# Fitting a minibinder to an RTX toxin-activating lysine-acyltransferase

The binder covers a surface of its target, a betaproteobacterial RTX toxin-activating lysine-acyltransferase, that includes an acidic N-terminal loop and a helix bearing both hydrophobic side chains and lysines. All structures and binding outcomes here are computed, not measured.

Target sequence: MTQEADPTDSSLSEDELRHLADLVKTQAKSAIGKLPLLGPVAWLMMRHPNTRHISLSDLEWRVMPALVLEQAKLFMREGMPLAFVSWARLSEDAALRFRTGPHRLAQADWQSGDQVWLADVFTPFGGAAELIKDLRENVFSGEAVHQLGPVMGDGLAQVVRWEALAAEPAPEPASEPEPAASEPAV

Starting binder, 91 residues: DANYEMFLAINYLEGLMNFVMDIVAGDPDMSASGVAALAKLARTIKAIRKYFINELEDSGDDSPEAQANLARLRAQYKEARDFLRELAASR

The predicted pose of the binder on its target:
């Protein structure tokens, strides 16, 4: 009745908490710290027939580089994964290779240059266009963004491109062709 | 990226807290000392979540990434507090 410390509170000092918080950050950055992120990403991939049948080994070349390089964003709501987006920064040569079959990035490609290319956009609950708009405004401000489109008769994937957002007024609906937000990427 | 580092830390703590809660739920006959050890860990996790909440609030970072991290931490802080209260009431 009188008192007291909330029994759900820790007795740790500020210095002890800072040390533990730093340790948590360090552990989360280790190789083992990246493993918890694979669960939410794999769970999202299982929601869609186009991605649920990939092999476990595909996670090593498709997902892990983005997580390790921190070139990805996992969208969560109330502990539930909603979407995952990854991107690479490609050289012109790496981008051309990415456009050819099998549309796969080698580990060295992910930071080979300056062109921003979306690698995976996993939005099993919809909202890809809104999410890409958010990334263009908040992550890729001032940079053009590229994504693979449909494969053409010459065997090359088309390029879907969003222009860099300039310091100009808010953009009007574009006169340029827009990507189909609901179509899967590669 | 400080917000991405925080995101990874949040995921790590979530996994650890889920592990604690699963052990408690899976062993209703656990000894009092076992329960006390797991409760201490849950209290520590709650305290670290509060420390991160304060860090984010003090940073003044209002980016979407920081706001998402803050929202997750606040919900998870409440989850840990509720878990501890229920555990104390049941044991």
């Amino acid at each position: 009745m009188t008192q007291e410390a909330d029994p759900t509170d820790s007795s740790l000092s500020e210095d002890e908490l800072r040390h533990l918080a730093d340790l948590v950050k360090t552990q989360a950055k280790s190789a083992i710290g990246k493993l918890p992120l694979l669960g939410p990403v794999a769970w999202l991939m299982m929601r869609h027939p186009n991605t649920r049948h990939i092999s476990l080994s595909d996670l090593e070349w498709r997902v892990m580089p983005a997580l390790v390089l921190e070139q990805a964003k996992l969208f969560m709501r109330e502990g539930m994964p909603l979407a995952f987006v990854s991107w690479a920064r490609l050289s012109e040569d790496a981008a051309l290779r990415f456009r050819t079959g099998p549309h796969r990035l080698a580990q060295a490609d992910w930071q080979s240059g300056d062109q921003v290319w979306l690698a995976d956009v996993f939005t099993p609950f919809g909202g890809a266009a809104e999410l890409i708009k958010d990334l263009r405004e908040n992550v890729f401000s001032g940079e053009a963004v590229h994504q693979l489109g449909p494969v053409m008769g010459d065997g090359l994937a088309q390029v879907v491109r969003w222009e860099a957002l300039a310091a100009e007024p808010a953009p009007e609906p574009a006169s340029e062709p827009e990507p189909a937000a609901s179509e899967p990427a590669v | 990226d400080a917000n991405y580092e925080m995101f990874l830390a949040i995921n790590y703590l979530e996994g650890l807290m889920n592990f604690v809660m699963d052990i408690v739920a899976g062993d209703p006959d656990m000894s009092a000392s076992g329960v006390a050890a797991l409760a201490k860990l849950a209290r520590t996790i709650k305290a670290i979540r509060k420390y991160f909440i304060n860090e984010l609030e003090d940073s003044g970072d209002d980016s979407p990434e920081a706001q998402a991290n803050l929202a997750r931490l606040r919900a998870q802080y409440k989850e840990a507090r509720d878990f501890l209260r229920e555990l104390a009431a049941s044991r």

At the start, binder helices 1 and 2 lie against the target helix from Leu17 to Lys29, while helices 2 and 3 meet the target loop from Asp6 to Ser10. Each trial edits the running best, initially this starting binder, and is compared with it.

## Trial 1: p.Phe19Thr

Where does p.Phe19Thr belong: stronger predicted binder, weaker, or no change?

Prediction: No change.

On binder helix 1, neither the large phenylalanine nor the small, polar threonine keeps steady contact with the target, although the binder shifts position. The edit is not kept.

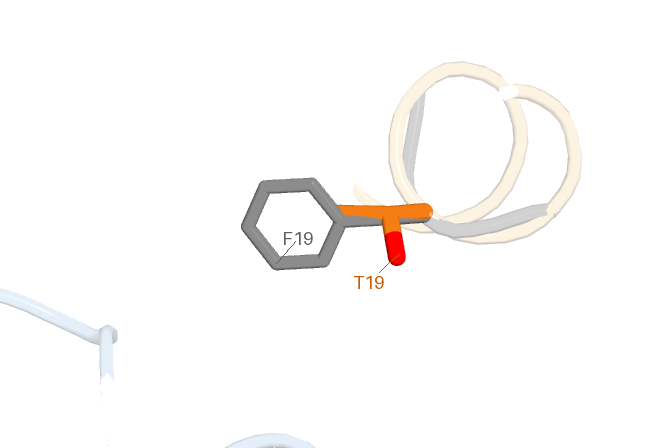
Close-up of p.Phe19Thr with the old binder overlaid on the new pose, old side chain gray and new orange; target residues, blue in close-ups, are too distant to appear. These views use one predicted model apiece and draw its polar contacts as dashes; the text counts only contacts that most of the models share.

## Trial 2: p.Leu16Arg

Would p.Leu16Arg make modelled binding worse or better?

Prediction: Far better.

Leu16 on binder helix 1 has no steady partner, whereas arginine rests against target Gln107. The binder shifts: its Leu8 meets target Ile32, and its Tyr12 touches target Ala31 and hydrogen-bonds to target Gln27. The longer side chain may favor this new seating. This becomes the running best.

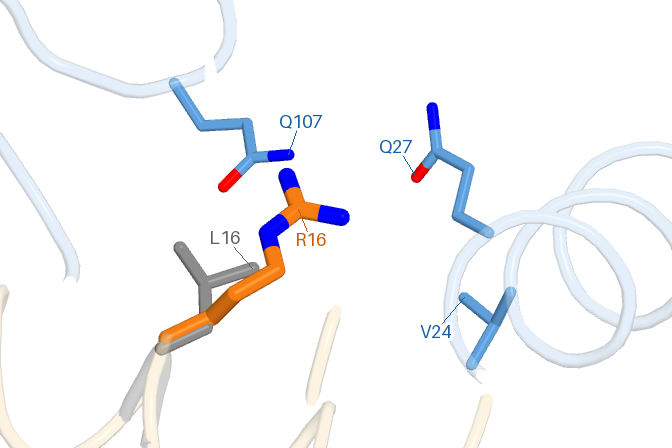
p.Leu16Arg, with the old binder overlaid on the new pose, beside target Val24, Gln27 and Gln107.

## Trial 3: p.Leu41Glu

Is predicted binding diminished in the p.Leu41Glu variant?

Prediction: No; it is enhanced.

Leu41 on binder helix 2 makes no lasting target contact, and glutamate only grazes target Gln107 and Ala108. Binder Phe19 gains target Leu105, while binder Thr44 loses target Leu12. A polar side chain may suit this interface edge, though such light contact explains little. The edit is carried forward.

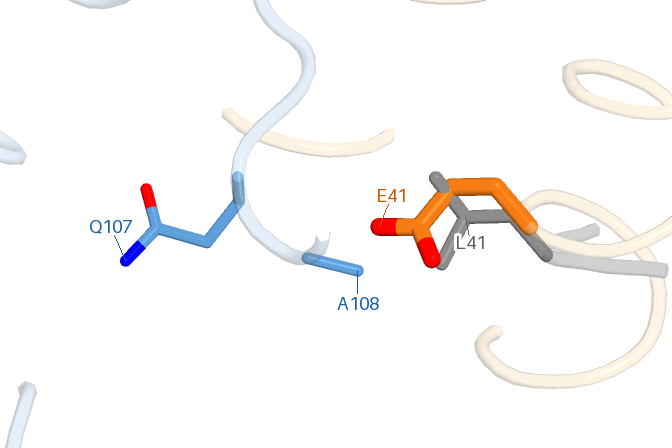
p.Leu41Glu beside target Gln107 and Ala108.

## Trial 4: p.Glu41Val

Which bin fits p.Glu41Val: stronger predicted binder, weaker, or no change?

Prediction: Weaker binder.

Valine gives up the faint contact with target Gln107 and Ala108, and binder Ile23 loses target Arg104. Both leucine and valine trail glutamate, suggesting that polarity or reach matters here. Binder Glu41 stays.

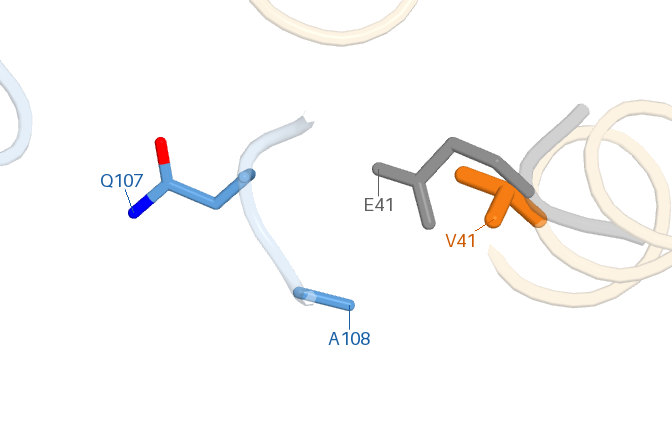
p.Glu41Val beside target Gln107 and Ala108.

## Trial 5: p.Lys46Tyr

Hypothetically, would p.Lys46Tyr make computed binding worse or better?

Prediction: Neither better nor worse.

Lys46 on binder helix 2 hydrogen-bonds to the side chain and backbone of target Thr8 and forms a salt bridge with target Asp9. Tyrosine keeps only the packing against Thr8. New contacts may compensate: binder Arg43 hydrogen-bonds to the target Asp9 backbone and, with binder Ala88, meets target Pro7. Lysine stays.

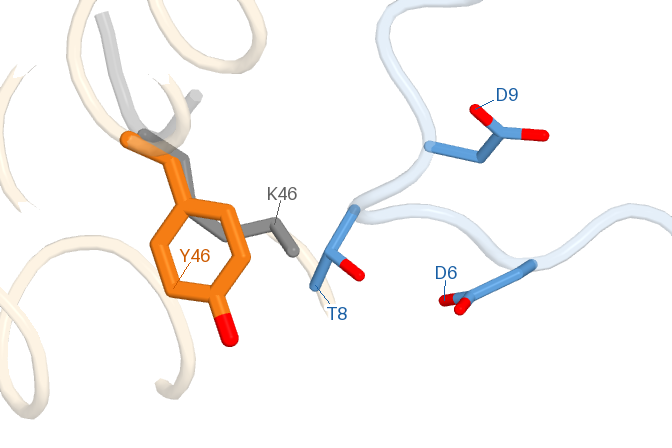
p.Lys46Tyr with target Asp6, Thr8 and Asp9.

## Trial 6: p.Lys46Leu

Does p.Lys46Leu diminish modelled binding?

Prediction: Yes, greatly.

Like tyrosine, leucine touches target Thr8 without lysine's polar bonds. This time, binder Arg43, Ala47 and Tyr12 also lose their respective links to target Asp9, Leu17 and Gln27, the last a hydrogen bond. New contacts with target Pro7, Thr8 and Glu14 do not make up for this. A purely hydrocarbon side chain may sit poorly against this polar loop. The edit is dropped.

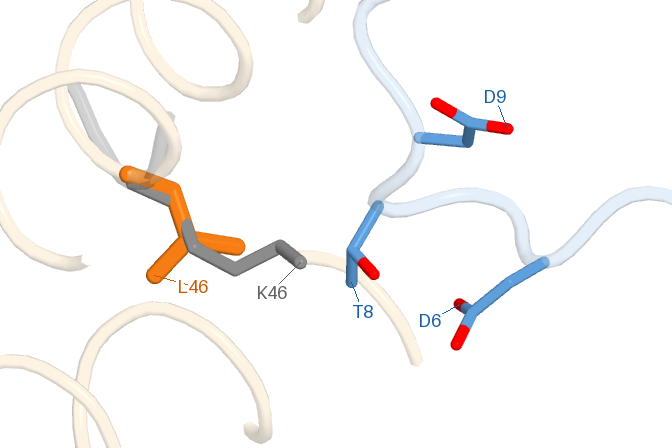
p.Lys46Leu with target Asp6, Thr8 and Asp9.

## Trial 7: p.Tyr12Met

How would you sort p.Tyr12Met: stronger predicted binder, weaker, or no change?

Prediction: No change.

On binder helix 1, methionine still lies against target Gln27 and Ala28, but loses target Ala31 and tyrosine's hydrogen bonds to target Gln27 and Gln107. Binder Arg16 now hydrogen-bonds to Gln27, and binder Leu8 meets target Lys29, perhaps offsetting the loss. Tyrosine stays.

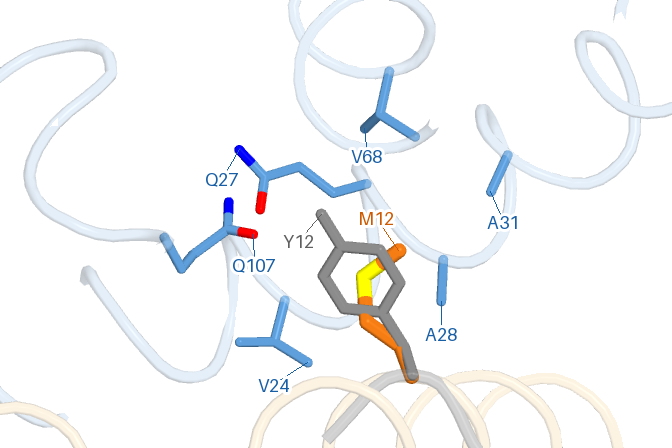
p.Tyr12Met among target residues including Gln27, Ala28, Ala31 and Gln107.

## Trial 8: p.Ala47Met

Would p.Ala47Met be expected to worsen binding or improve it?

Prediction: Neither.

Ala47 on binder helix 2 touches target Leu17. Methionine also reaches target Asp9 and Ser10, but binder Arg43 loses that serine, so the added bulk may simply trade contacts. The edit is not kept.

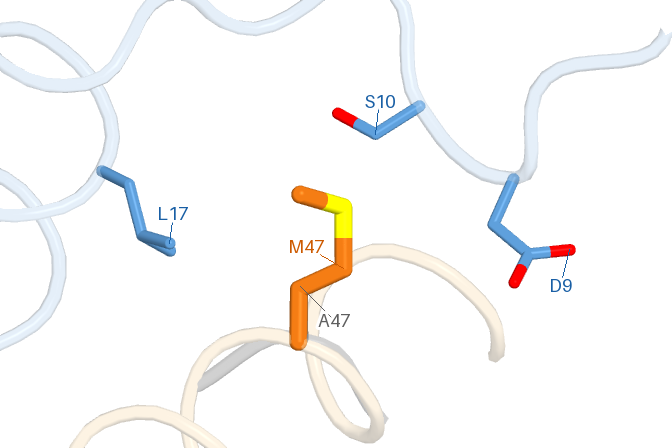
p.Ala47Met with target Asp9, Ser10 and Leu17.

## Trial 9: p.Ile48Val

Is computed binding diminished in the p.Ile48Val variant?

Prediction: No, it is essentially unchanged.

Ile48 on binder helix 2 covers target Leu20, Ala21 and Val24. The shorter valine loses Val24, and binder Phe19 parts from target Leu105. The remaining hydrophobic contact apparently suffices. Isoleucine stays.

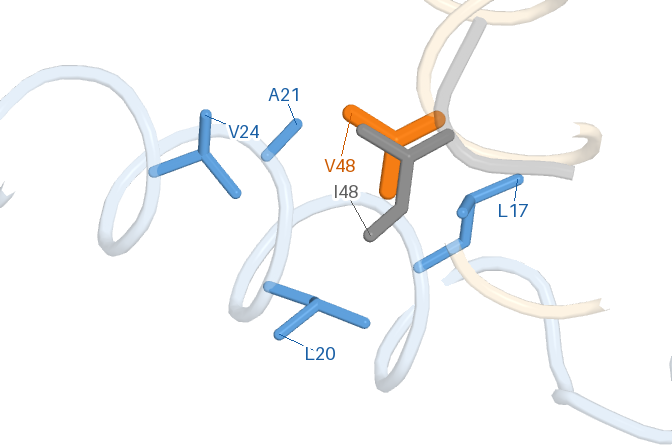
p.Ile48Val with target Leu17, Leu20, Ala21 and Val24.

## Trial 10: p.Tyr12Gln

Where does p.Tyr12Gln fall: stronger predicted binder, weaker, or no change?

Prediction: No change.

Glutamine sits against target Val24 and Ala28 without tyrosine's hydrogen bonds, and binder Leu8 again gains target Lys29. Together with the methionine result, this suggests those bonds are dispensable. The running best stands.

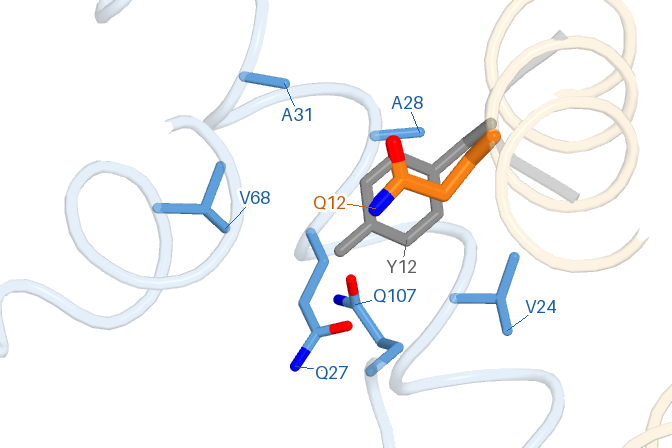
p.Tyr12Gln among target residues including Val24, Gln27, Ala28 and Gln107.

## Trial 11: p.Lys46Arg

Would modelled binding be worse or better with p.Lys46Arg?

Prediction: Neither better nor worse.

Arginine touches and hydrogen-bonds to target Thr8, but loses the backbone bond and the salt bridge to target Asp9. As with tyrosine, binder Arg43 bonds to the Asp9 backbone and binder Ala88 meets target Pro7. A long side chain with a polar tip, which leucine lacks, may be what counts. Lysine stays.

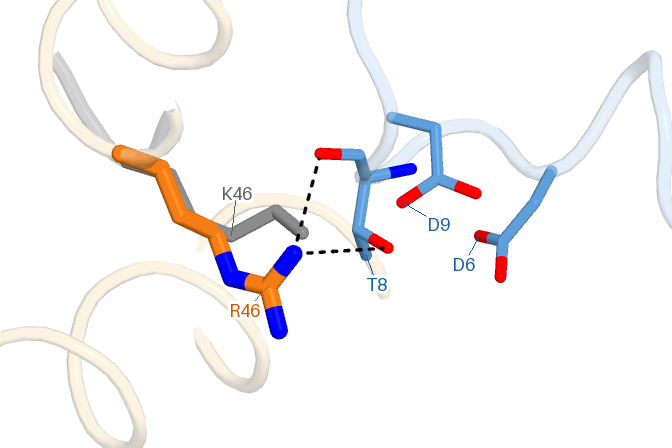
p.Lys46Arg with target Asp6, Thr8 and Asp9.

## Trial 12: p.Arg16Met

Does p.Arg16Met diminish predicted binding?

Prediction: No, it is about the same.

Methionine lies against target Gln107 as arginine does. Both are long and flexible, but methionine is neutral, so positive charge seems unnecessary here. Arginine stays.

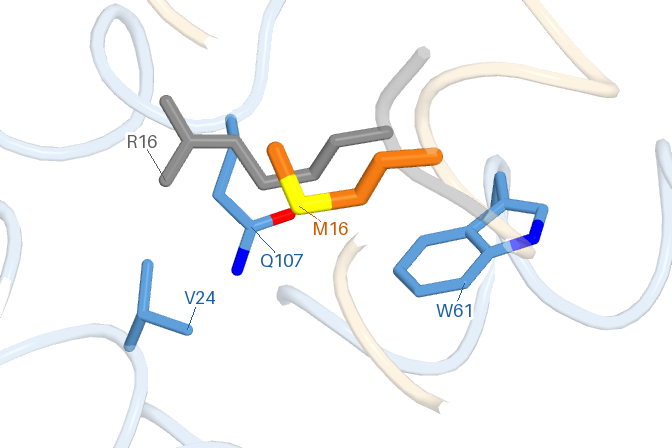
p.Arg16Met with target Val24, Trp61 and Gln107.

## Trial 13: p.Arg81Lys

Which bin takes p.Arg81Lys: stronger predicted binder, weaker, or no change?

Prediction: No change.

Arg81 on binder helix 3 only brushes target Asp6 and Thr8, and lysine brushes Thr8 alone. Elsewhere, binder Glu5 gains target Lys25. Keeping the charge at so peripheral a position probably disturbs little. The edit is not kept.

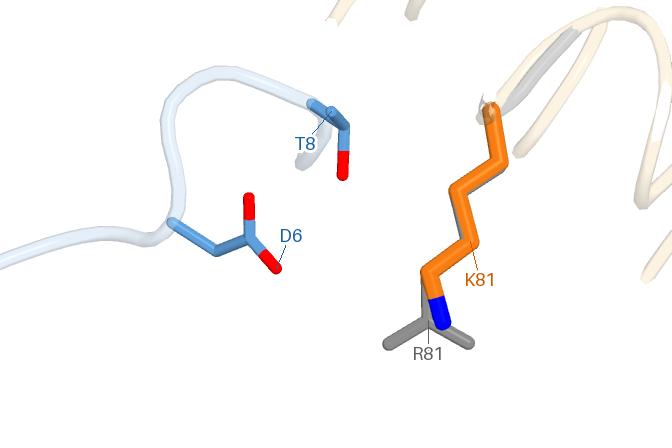
p.Arg81Lys with target Asp6 and Thr8.

## Trial 14: p.Arg16Leu

Hypothetically, would p.Arg16Leu make computed binding worse or better?

Prediction: Worse.

The restored leucine does touch target Gln107, so that contact alone cannot explain arginine's advantage. Binder Phe19 loses target Leu105. Since methionine is tolerated, the shorter, branched leucine may seat helix 1 less well. The edit is dropped.

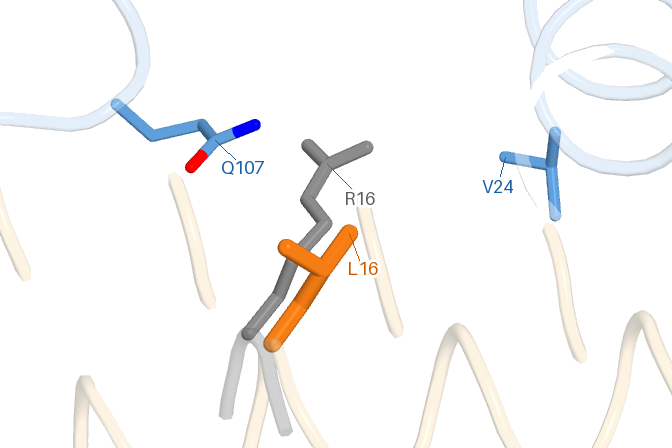
p.Arg16Leu with target Val24 and Gln107.

## Trial 15: p.Phe19Thr

Is predicted binding diminished by p.Phe19Thr in the current running best?

Prediction: No; it is enhanced.

Binder Phe19 now touches target Trp61, Leu105 and Ala106. Threonine keeps only Trp61, but binder Tyr12, Ile23 and Asp27 gain target Val68, Ala106 and Pro102, respectively. The smaller side chain may let helix 1 settle closer. The same edit is neutral in trial 1, where this position has no steady partner. Here it is kept.

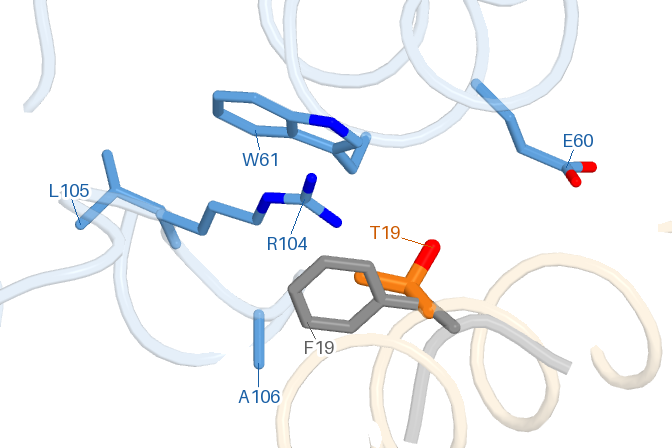
p.Phe19Thr with target Glu60, Trp61, Arg104, Leu105 and Ala106.

## The overall best

The best design is p.Leu16Arg + p.Phe19Thr + p.Leu41Glu. It is predicted to bind far better than the start, and its interface is modelled with confidence.

Final sequence: DANYEMFLAINYLEGRMNTVMDIVAGDPDMSASGVAALAKEARTIKAIRKYFINELEDSGDDSPEAQANLARLRAQYKEARDFLRELAASR

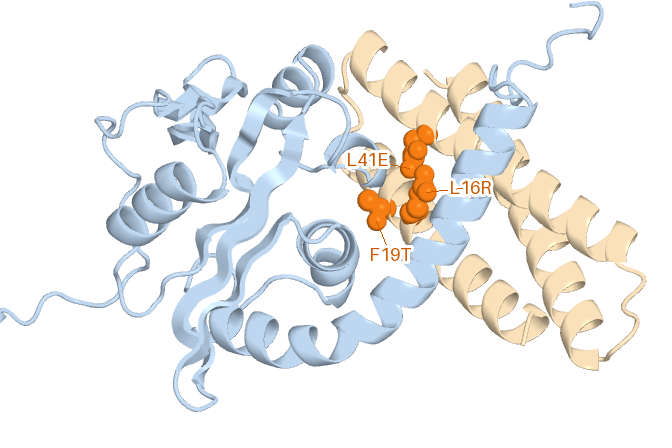
The final complex, target pale blue and binder pale orange, with side chains that differ from the start as orange spheres.

## What this target wants from a binder

The predictions favor a hydrophobic core, with binder Leu13, Ala47, Ile48, Tyr51 and Phe52 covering target Leu17, Leu20, Ala21 and Val24. Beside it, binder Glu5 and Glu55 pair with target Lys29 and Lys25. Most of these binder positions go unedited, so their importance is inferred from contacts.

Near target Trp61 and Gln107, the predictions favor a long, flexible arginine or methionine at binder position 16, glutamate at 41 and, with Arg16 and Glu41 present, threonine over phenylalanine at 19. Against the acidic loop, they favor a polar-tipped lysine, arginine or tyrosine at binder position 46. Binder positions 12, 47, 48 and 81 tolerate the edits tried.

For predicted binding, avoid leucine at binder position 16, leucine or valine at 41, and especially leucine at 46.